Engineer: The target is an acyl-CoA thioesterase from a Gemmatimonadota bacterium: MGVAYHTHYLVWCEVARTDHMRRRGVTYRELEGQGLRLAVVEASVRYRQPARYDDLLSVRCWVREVASRRVVFGYAIDRPADGTLLATAQTALIALDGGHHMSSIPDVVRSRLGAVPDPVRL

The starting binder is a nanobody: QVQLVESVGGLVQPGDSLRLSCAASGPIFSNFAAAWFRQVPGKEREFVSHINYDGSTYYADSVEGRFTISRDSAKRTVYLQMNTLAPEDTAAYYCAAARFFAISSPEDWVRISWGQGTLVTVSS

The predicted pose of the binder on its target:
């Protein structure tokens, strides 16, 4: 029986996060131009159900919290064919300056990332 | 449905180069995010490289400096240039692509499709 837990989920979470931010006017390229980088400092995945590698997957992404120096994203990985929740995930990011010191996220950026209640239990 | 068609792989010798391609068809943006994974029989499928919608690229430590991912948006095709191949690179290589969906909620989501895989063998 081929039960597979996908280490690649975090790859797709990163893709979904980048798209989420881009749609809200926040890009890594623009942040880098201001001397800032967002760095992942925590990541977790909770596997709920097994999946096959060839399953069609959907990844949802939302903002869980936004603070002056920290943003937390939530993710749900689903199999749309039957609606099964396969996994949930979370990433926490901080802003770093060119000296690798923690920096504040600009107010305009924080205002563009709207935190919402989790649509699923992580 | 998005469909992905990978190029034929091959048998090569250590130190050789090989370029894989993955052509996407169906309802997908021309600047789609894509990735390459590989799988040795009996092991889990492992990450090789990905390219995001904005063109930024990421690599597994084991291939960084030797492999290059790129995209031709006009052809909706993603490539993996594999240089300095070693026997450890022998695997089935799979492309995957993300389709972005516009939604009217605070959530955004993508859908992932996979290719059939192509075998690359580097002789020992």
């Amino acid at each position: 029986m081929g039960v597979a837990y996908h280490t690649h989920y975090l790859v797709w979470c990163e893709v979904a996060r980048t798209d989420h931010m881009r749609r809200r006017g926040v890009t890594y390229r623009e942040l880098e131009g201001q001397g800032l980088r967002l760095a992942v400092v925590e990541a977790s995945v909770r596997y709920r159900q097994p999946a096959r590698y060839d399953d069609l997957l959907s990844v949802r992404c939302w903002v869980r919290e936004v603070a002056s120096r920290r943003v937390v994203f939530g993710y749900a990985i689903d199999r749309p064919a039957d609606g099964t929740l396969l996994a949930t995930a979370q990433t926490a990011l901080i802003a770093l300056d060119g000296g690798h010191h923690m920096s504040s996220i600009p107010d305009v950026v924080r205002s563009r990332l709207g935190a919402v209640p989790d649509p699923v239990r992580l | 449905q998005v469909q992905l068609v990978e190029s034929v792989g091959g048998l090569v010798q250590p130190g050789d180069s090989l370029r894989l391609s993955c052509a996407a068809s169906g309802p997908i943006f021309s600047n789609f995010a894509a990735a390459w994974f590989r799988q040795v029989p009996g092991k889990e499928r492992e990450f090789v490289s990905h390219i995001n919608y904005d063109g930024s690229t990421y690599y597994a430590d084991s291939v960084e400096g030797r492999f290059t991912i790129s995209r031709d948006s006009a052809k909706r095709t993603v490539y993996l240039q594999m240089n300095t191949l070693a026997p450890e690179d022998t695997a089935a290589y799979y492309c995957a692509a993300a389709r972005f969906f516009a939604i009217s909620s605070p959530e955004d989501w993508v859908r992932i499709s996979w290719g059939q895989g192509t075998l690359v063998t580097v002789s020992s």

Where do they meet?

Analyst: Numbering runs sequentially along each chain, without an antibody scheme. The binder's framework and CDRs cover a helical target surface including His8, Val11, Trp12, Glu14 and Val15. CDR3 also reaches target Arg23 and Arg24, and pairs backbone to backbone with the target strand carrying Leu57, Val59 and Cys61. The structures are modeled, so every effect on binding is a prediction rather than a measurement. Each step changes the template, meaning the best design so far.

Engineer: Binder Ile103, in CDR3, only grazes target Arg23. What does I103W do?

Analyst: It is predicted to weaken binding. Tryptophan finds no steady partner. Binder Ala102 gains contact with Arg23, but hydrogen bonds to target Tyr53 and Thr18 disappear, suggesting that the bulky ring unsettles the wider fit.

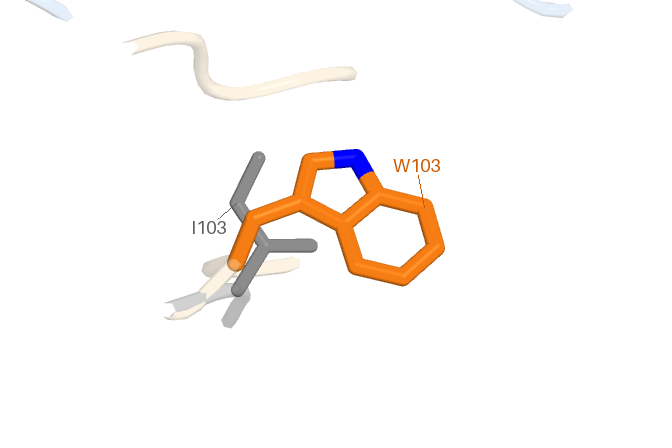
I103W, old side chain gray and new orange, with no target residue (blue in other close-ups) near enough to draw. These views use one predicted model apiece and draw its polar contacts as dashes; some don't hold up in repeat predictions, and the text doesn't count them.

Engineer: In CDR2, Tyr58 lies against target Glu14 and hydrogen-bonds to it. What about Y58F?

Analyst: Predicted binding is about the same, so the template keeps tyrosine. Without the hydroxyl, the ring only brushes Glu14. That hydrogen bond apparently contributes little.

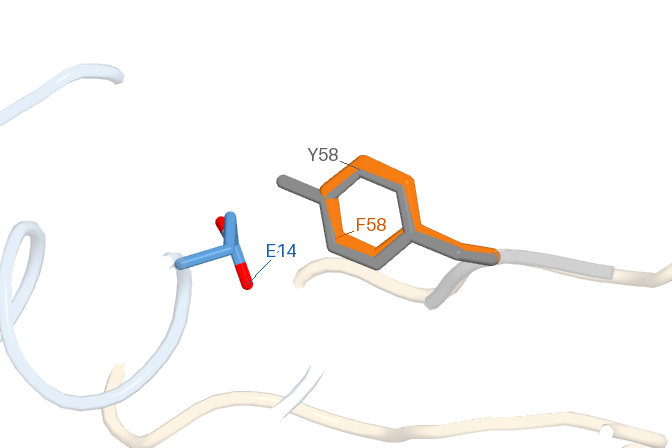
Y58F beside target Glu14.

Engineer: Ala35 in CDR1 rests against target Trp12. How does A35T fare?

Analyst: Predicted binding is weaker. Threonine still meets Trp12, but binder His50 loses its hydrogen bond to target Glu14, and binder Asp108 its packing against target His20. A branched, polar side chain may fit this spot poorly.

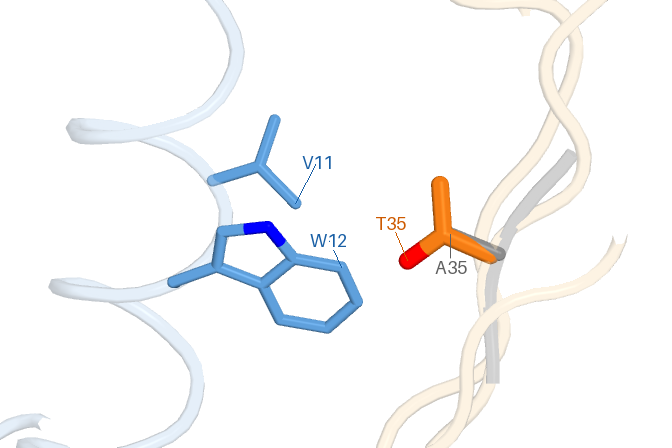
A35T with target Val11 and Trp12.

Engineer: And A35Y, replacing the same alanine against Trp12?

Analyst: That is predicted to weaken binding greatly. The modeled placement is too uncertain to describe contacts. Plausibly, a ring cannot fit where a methyl group sat.

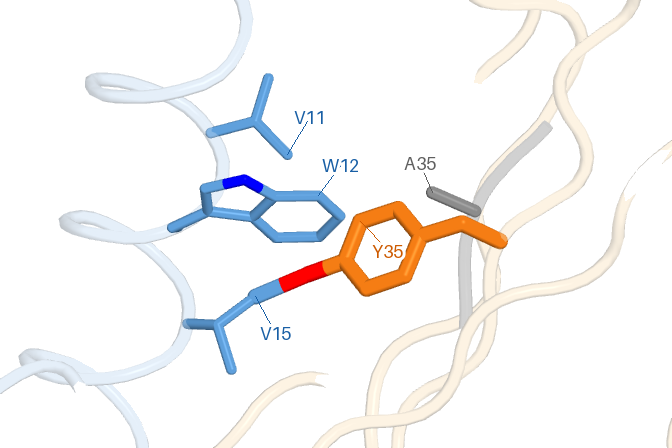
A35Y with target Val11, Trp12 and Val15.

Engineer: CDR2's Asn52 touches target Val15 and Thr18, hydrogen-bonding to the latter. What follows from N52K?

Analyst: Predicted binding is weaker. Lysine trades those contacts for packing and a salt bridge with target Glu14, while binder Trp114 loses its hydrogen bond to the backbone of target Tyr53. The charge pair seemingly cannot replace the shorter residue's fit.

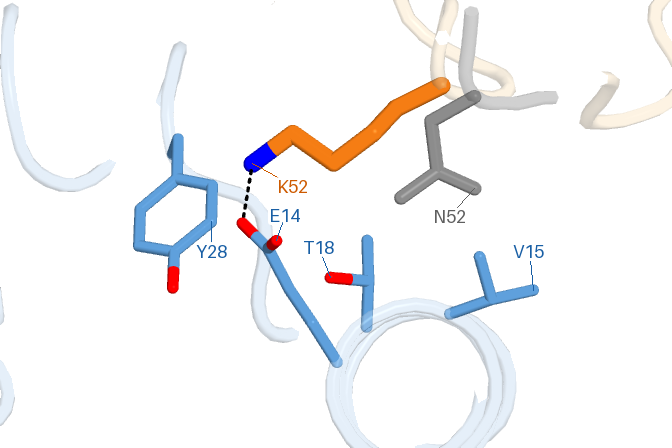
N52K among target Glu14, Val15, Thr18 and Tyr28.

Engineer: Glu107 in CDR3 forms a salt bridge with target Arg60 and touches target Pro119. What does E107I do?

Analyst: The change is predicted to strengthen binding, and it enters the template. Isoleucine nestles against target Arg60, Trp62 and Pro119. The arginine's hydrocarbon stem and the two rings probably offer a nonpolar patch worth more than the salt bridge.

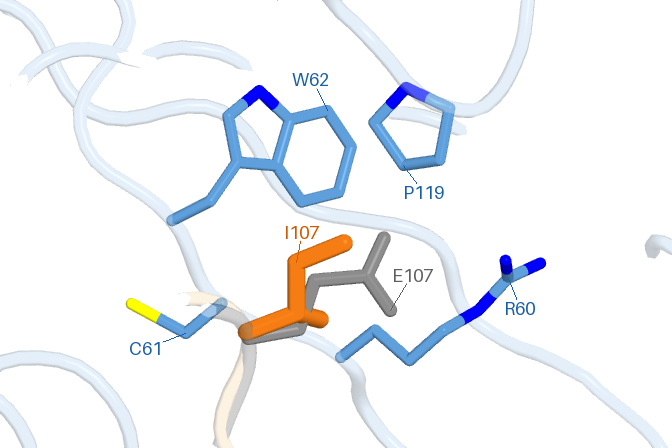
E107I with target Arg60, Cys61, Trp62 and Pro119.

Engineer: Phe101, also in CDR3, has a backbone hydrogen bond with target Arg23. What about F101V?

Analyst: Predicted binding is essentially unchanged, and phenylalanine stays. Valine only skims Arg23, so neither the ring nor that bond appears essential.

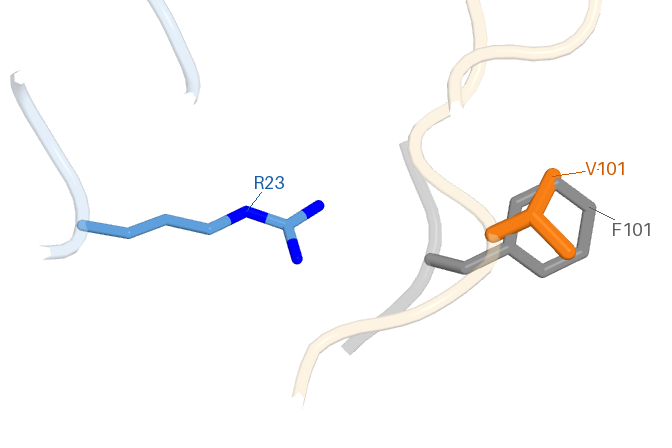
F101V near target Arg23.

Engineer: Its neighbor Phe100 lies against target Val15 and Asp19. How does F100R turn out?

Analyst: It leaves predicted binding about level and is not kept. Arginine makes a salt bridge with Asp19, but gives up Val15 and brings positive charge near target Arg23. These effects may cancel.

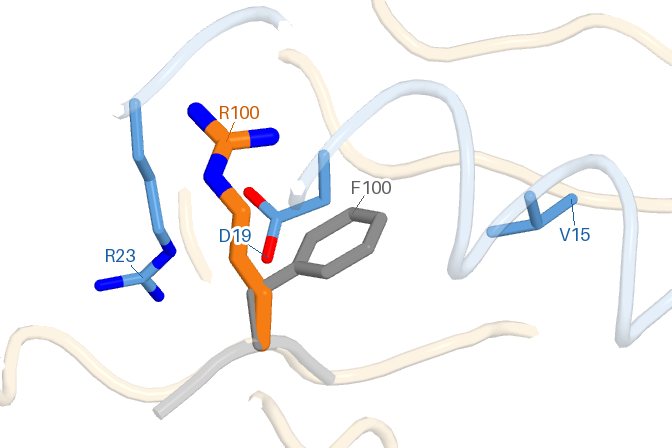
F100R with target Val15, Asp19 and Arg23.

Engineer: This step returns to binder Ala35, against target Trp12. What does A35P do?

Analyst: Predicted binding is far weaker. Proline touches target Val11 and Trp12, and binder Trp114 also reaches Trp12, though binder Phe101 loses its backbone bond with target Arg23. Those contacts hardly explain so large a drop. Proline's rigid ring and missing amide hydrogen may distort the local backbone.

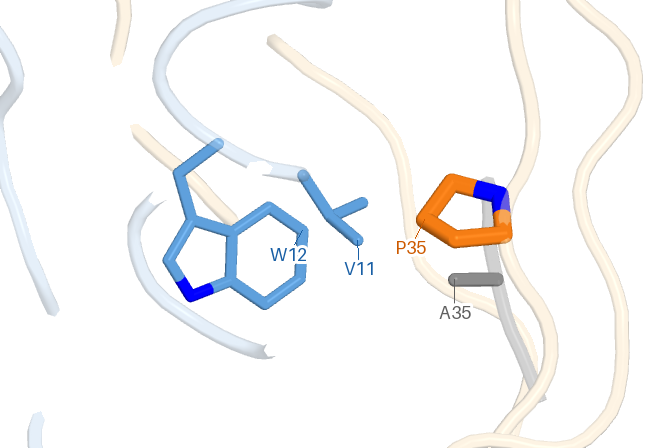
A35P beside target Val11 and Trp12.

Engineer: CDR3's Val110 touches target Ala16 and pairs its backbone with target Val59. What happens with V110I?

Analyst: Predicted binding holds about steady, so valine remains. Isoleucine keeps both interactions and adds packing against target Val15 and Val59. There seems to be room for an extra carbon, but little reward.

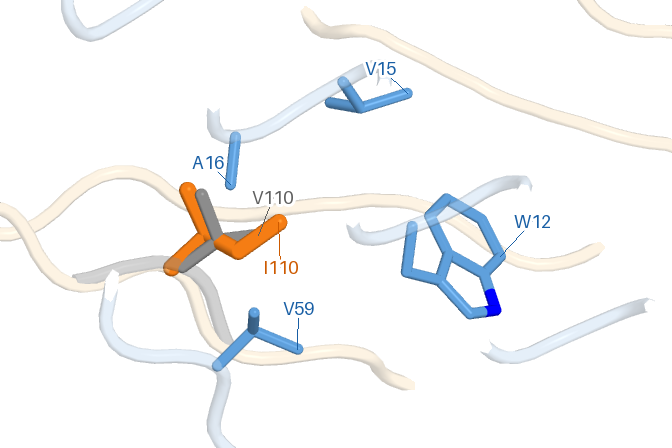
V110I among target Trp12, Val15, Ala16 and Val59.

Engineer: The template's Ile107 sits against target Arg60, Trp62 and Pro119. What about I107N?

Analyst: It is predicted to weaken binding. Asparagine makes only glancing contact with that patch, and binder Asp108 loses its packing against target His20. This supports the idea that position 107 benefits from nonpolar bulk, beyond simply shedding a charge.

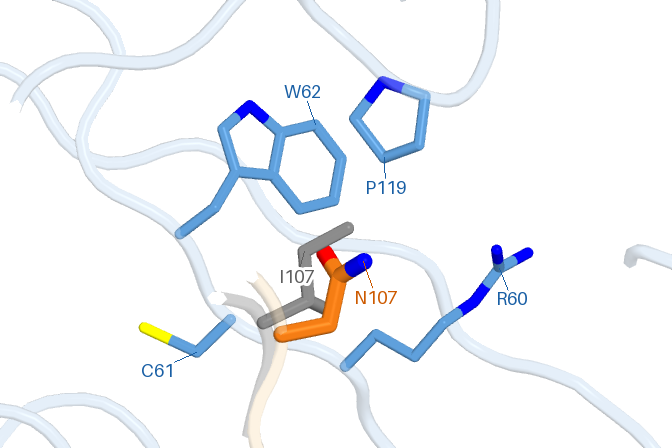
I107N with target Arg60, Cys61, Trp62 and Pro119.

Engineer: Arg111 in CDR3 hydrogen-bonds to target Ser58 and touches target Pro80. How does R111H fare?

Analyst: Predicted binding is stronger, so the template now carries both E107I and R111H. Histidine simply rests against Ser58, and the contacts alone do not explain the gain. A compact, less charged side chain may sit more comfortably on the paired strands.

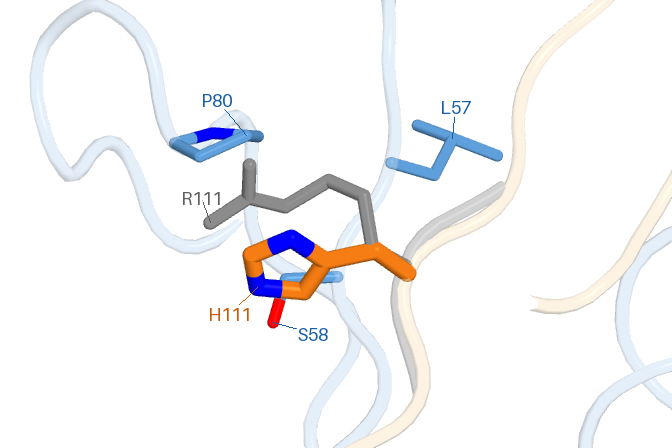
R111H with target Leu57, Ser58 and Pro80.

Engineer: Further along CDR3, Ser113 lightly brushes target Leu56. What does S113L do?

Analyst: This change is predicted to weaken binding. Leucine still only grazes Leu56, so no real hydrophobic contact forms. Binder Arg45 gains a backbone hydrogen bond with target His8, which leaves the cause of the decline unclear.

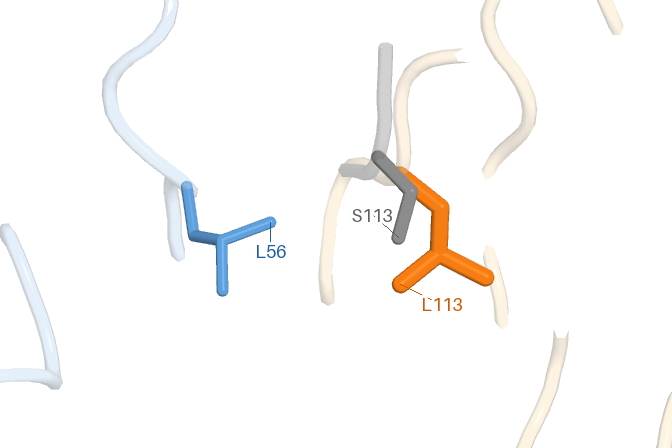
S113L near target Leu56.

Engineer: Ala102 in CDR3 has faint contact with target Arg23. And A102S?

Analyst: Predicted binding comes out weaker. Serine's contact is just as faint, while binder Ile103 loses a backbone hydrogen bond with Arg23. The hydroxyl may encourage a different loop shape.

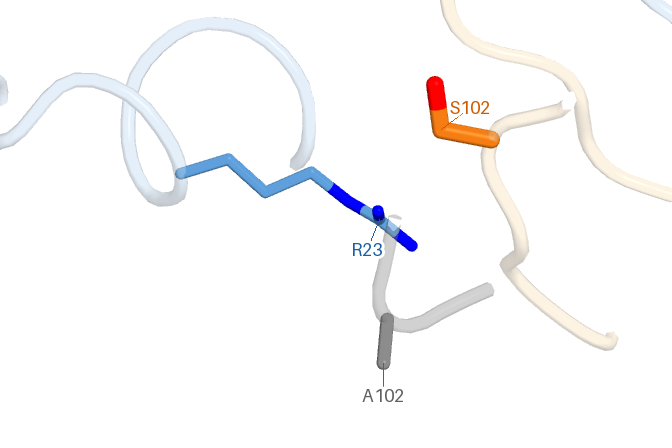
A102S near target Arg23, with the old binder overlaid on the new pose.

Engineer: Ala96, at the base of CDR3, lies against target Trp12. What comes of A96M?

Analyst: Methionine is predicted to weaken binding. It still meets Trp12, and binder Glu44 and Arg45 gain hydrogen bonds with target Tyr53 and His8, respectively. However, binder Trp114 no longer rests against His8. The longer side chain probably shifts how the framework sits.

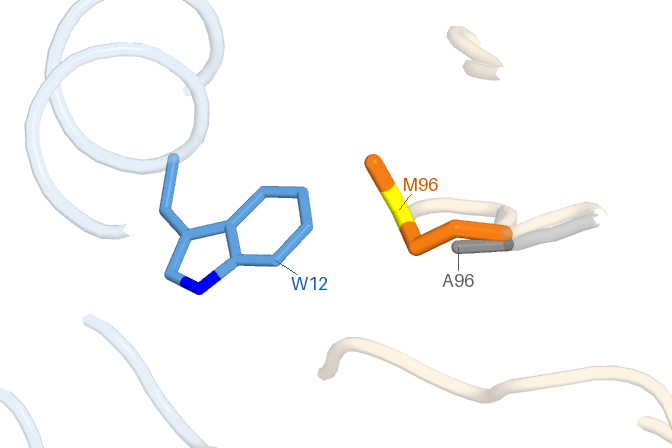
A96M beside target Trp12.

Engineer: Which design is best overall?

Analyst: The one carrying E107I and R111H. Its predicted binding is far stronger than the starting design's, and its interface is modeled with confidence: QVQLVESVGGLVQPGDSLRLSCAASGPIFSNFAAAWFRQVPGKEREFVSHINYDGSTYYADSVEGRFTISRDSAKRTVYLQMNTLAPEDTAAYYCAAARFFAISSPIDWVHISWGQGTLVTVSS

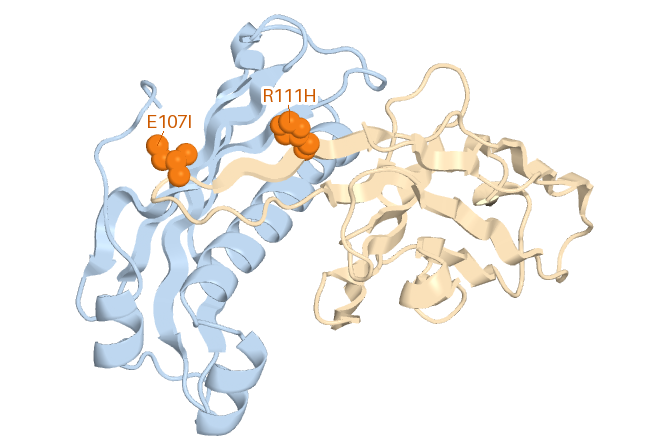
The final complex, target pale blue and binder pale orange, with the E107I and R111H side chains as orange spheres.

Engineer: What does this target want from a binder?

Analyst: The predictions favor a CDR3 that pairs with the target's strand, with binder Asp108, Val110 and Ile112 bonding through their backbones to target Cys61, Val59 and Leu57. Acidic Asp108 also engages target His20, Arg23 and Arg24, though no step tests it directly. Along this stretch, they prefer nonpolar isoleucine at binder position 107 and histidine over arginine at 111.

On the helical surface, they favor small alanines at binder positions 35 and 96 against target Trp12, and asparagine over lysine at 52. The binder's aromatic Phe37, Phe47 and Trp114 cover the area around target His8 and Val11. Binder positions 58, 100, 101 and 110 tolerate the changes tried, without gain.

The predictions argue against bulk or proline beside Trp12, polar residues at 107, and enlarging the lightly touching binder residues 102, 103 and 113. Neither added salt bridge improves predicted binding, so fit appears to matter more here than extra charge pairs.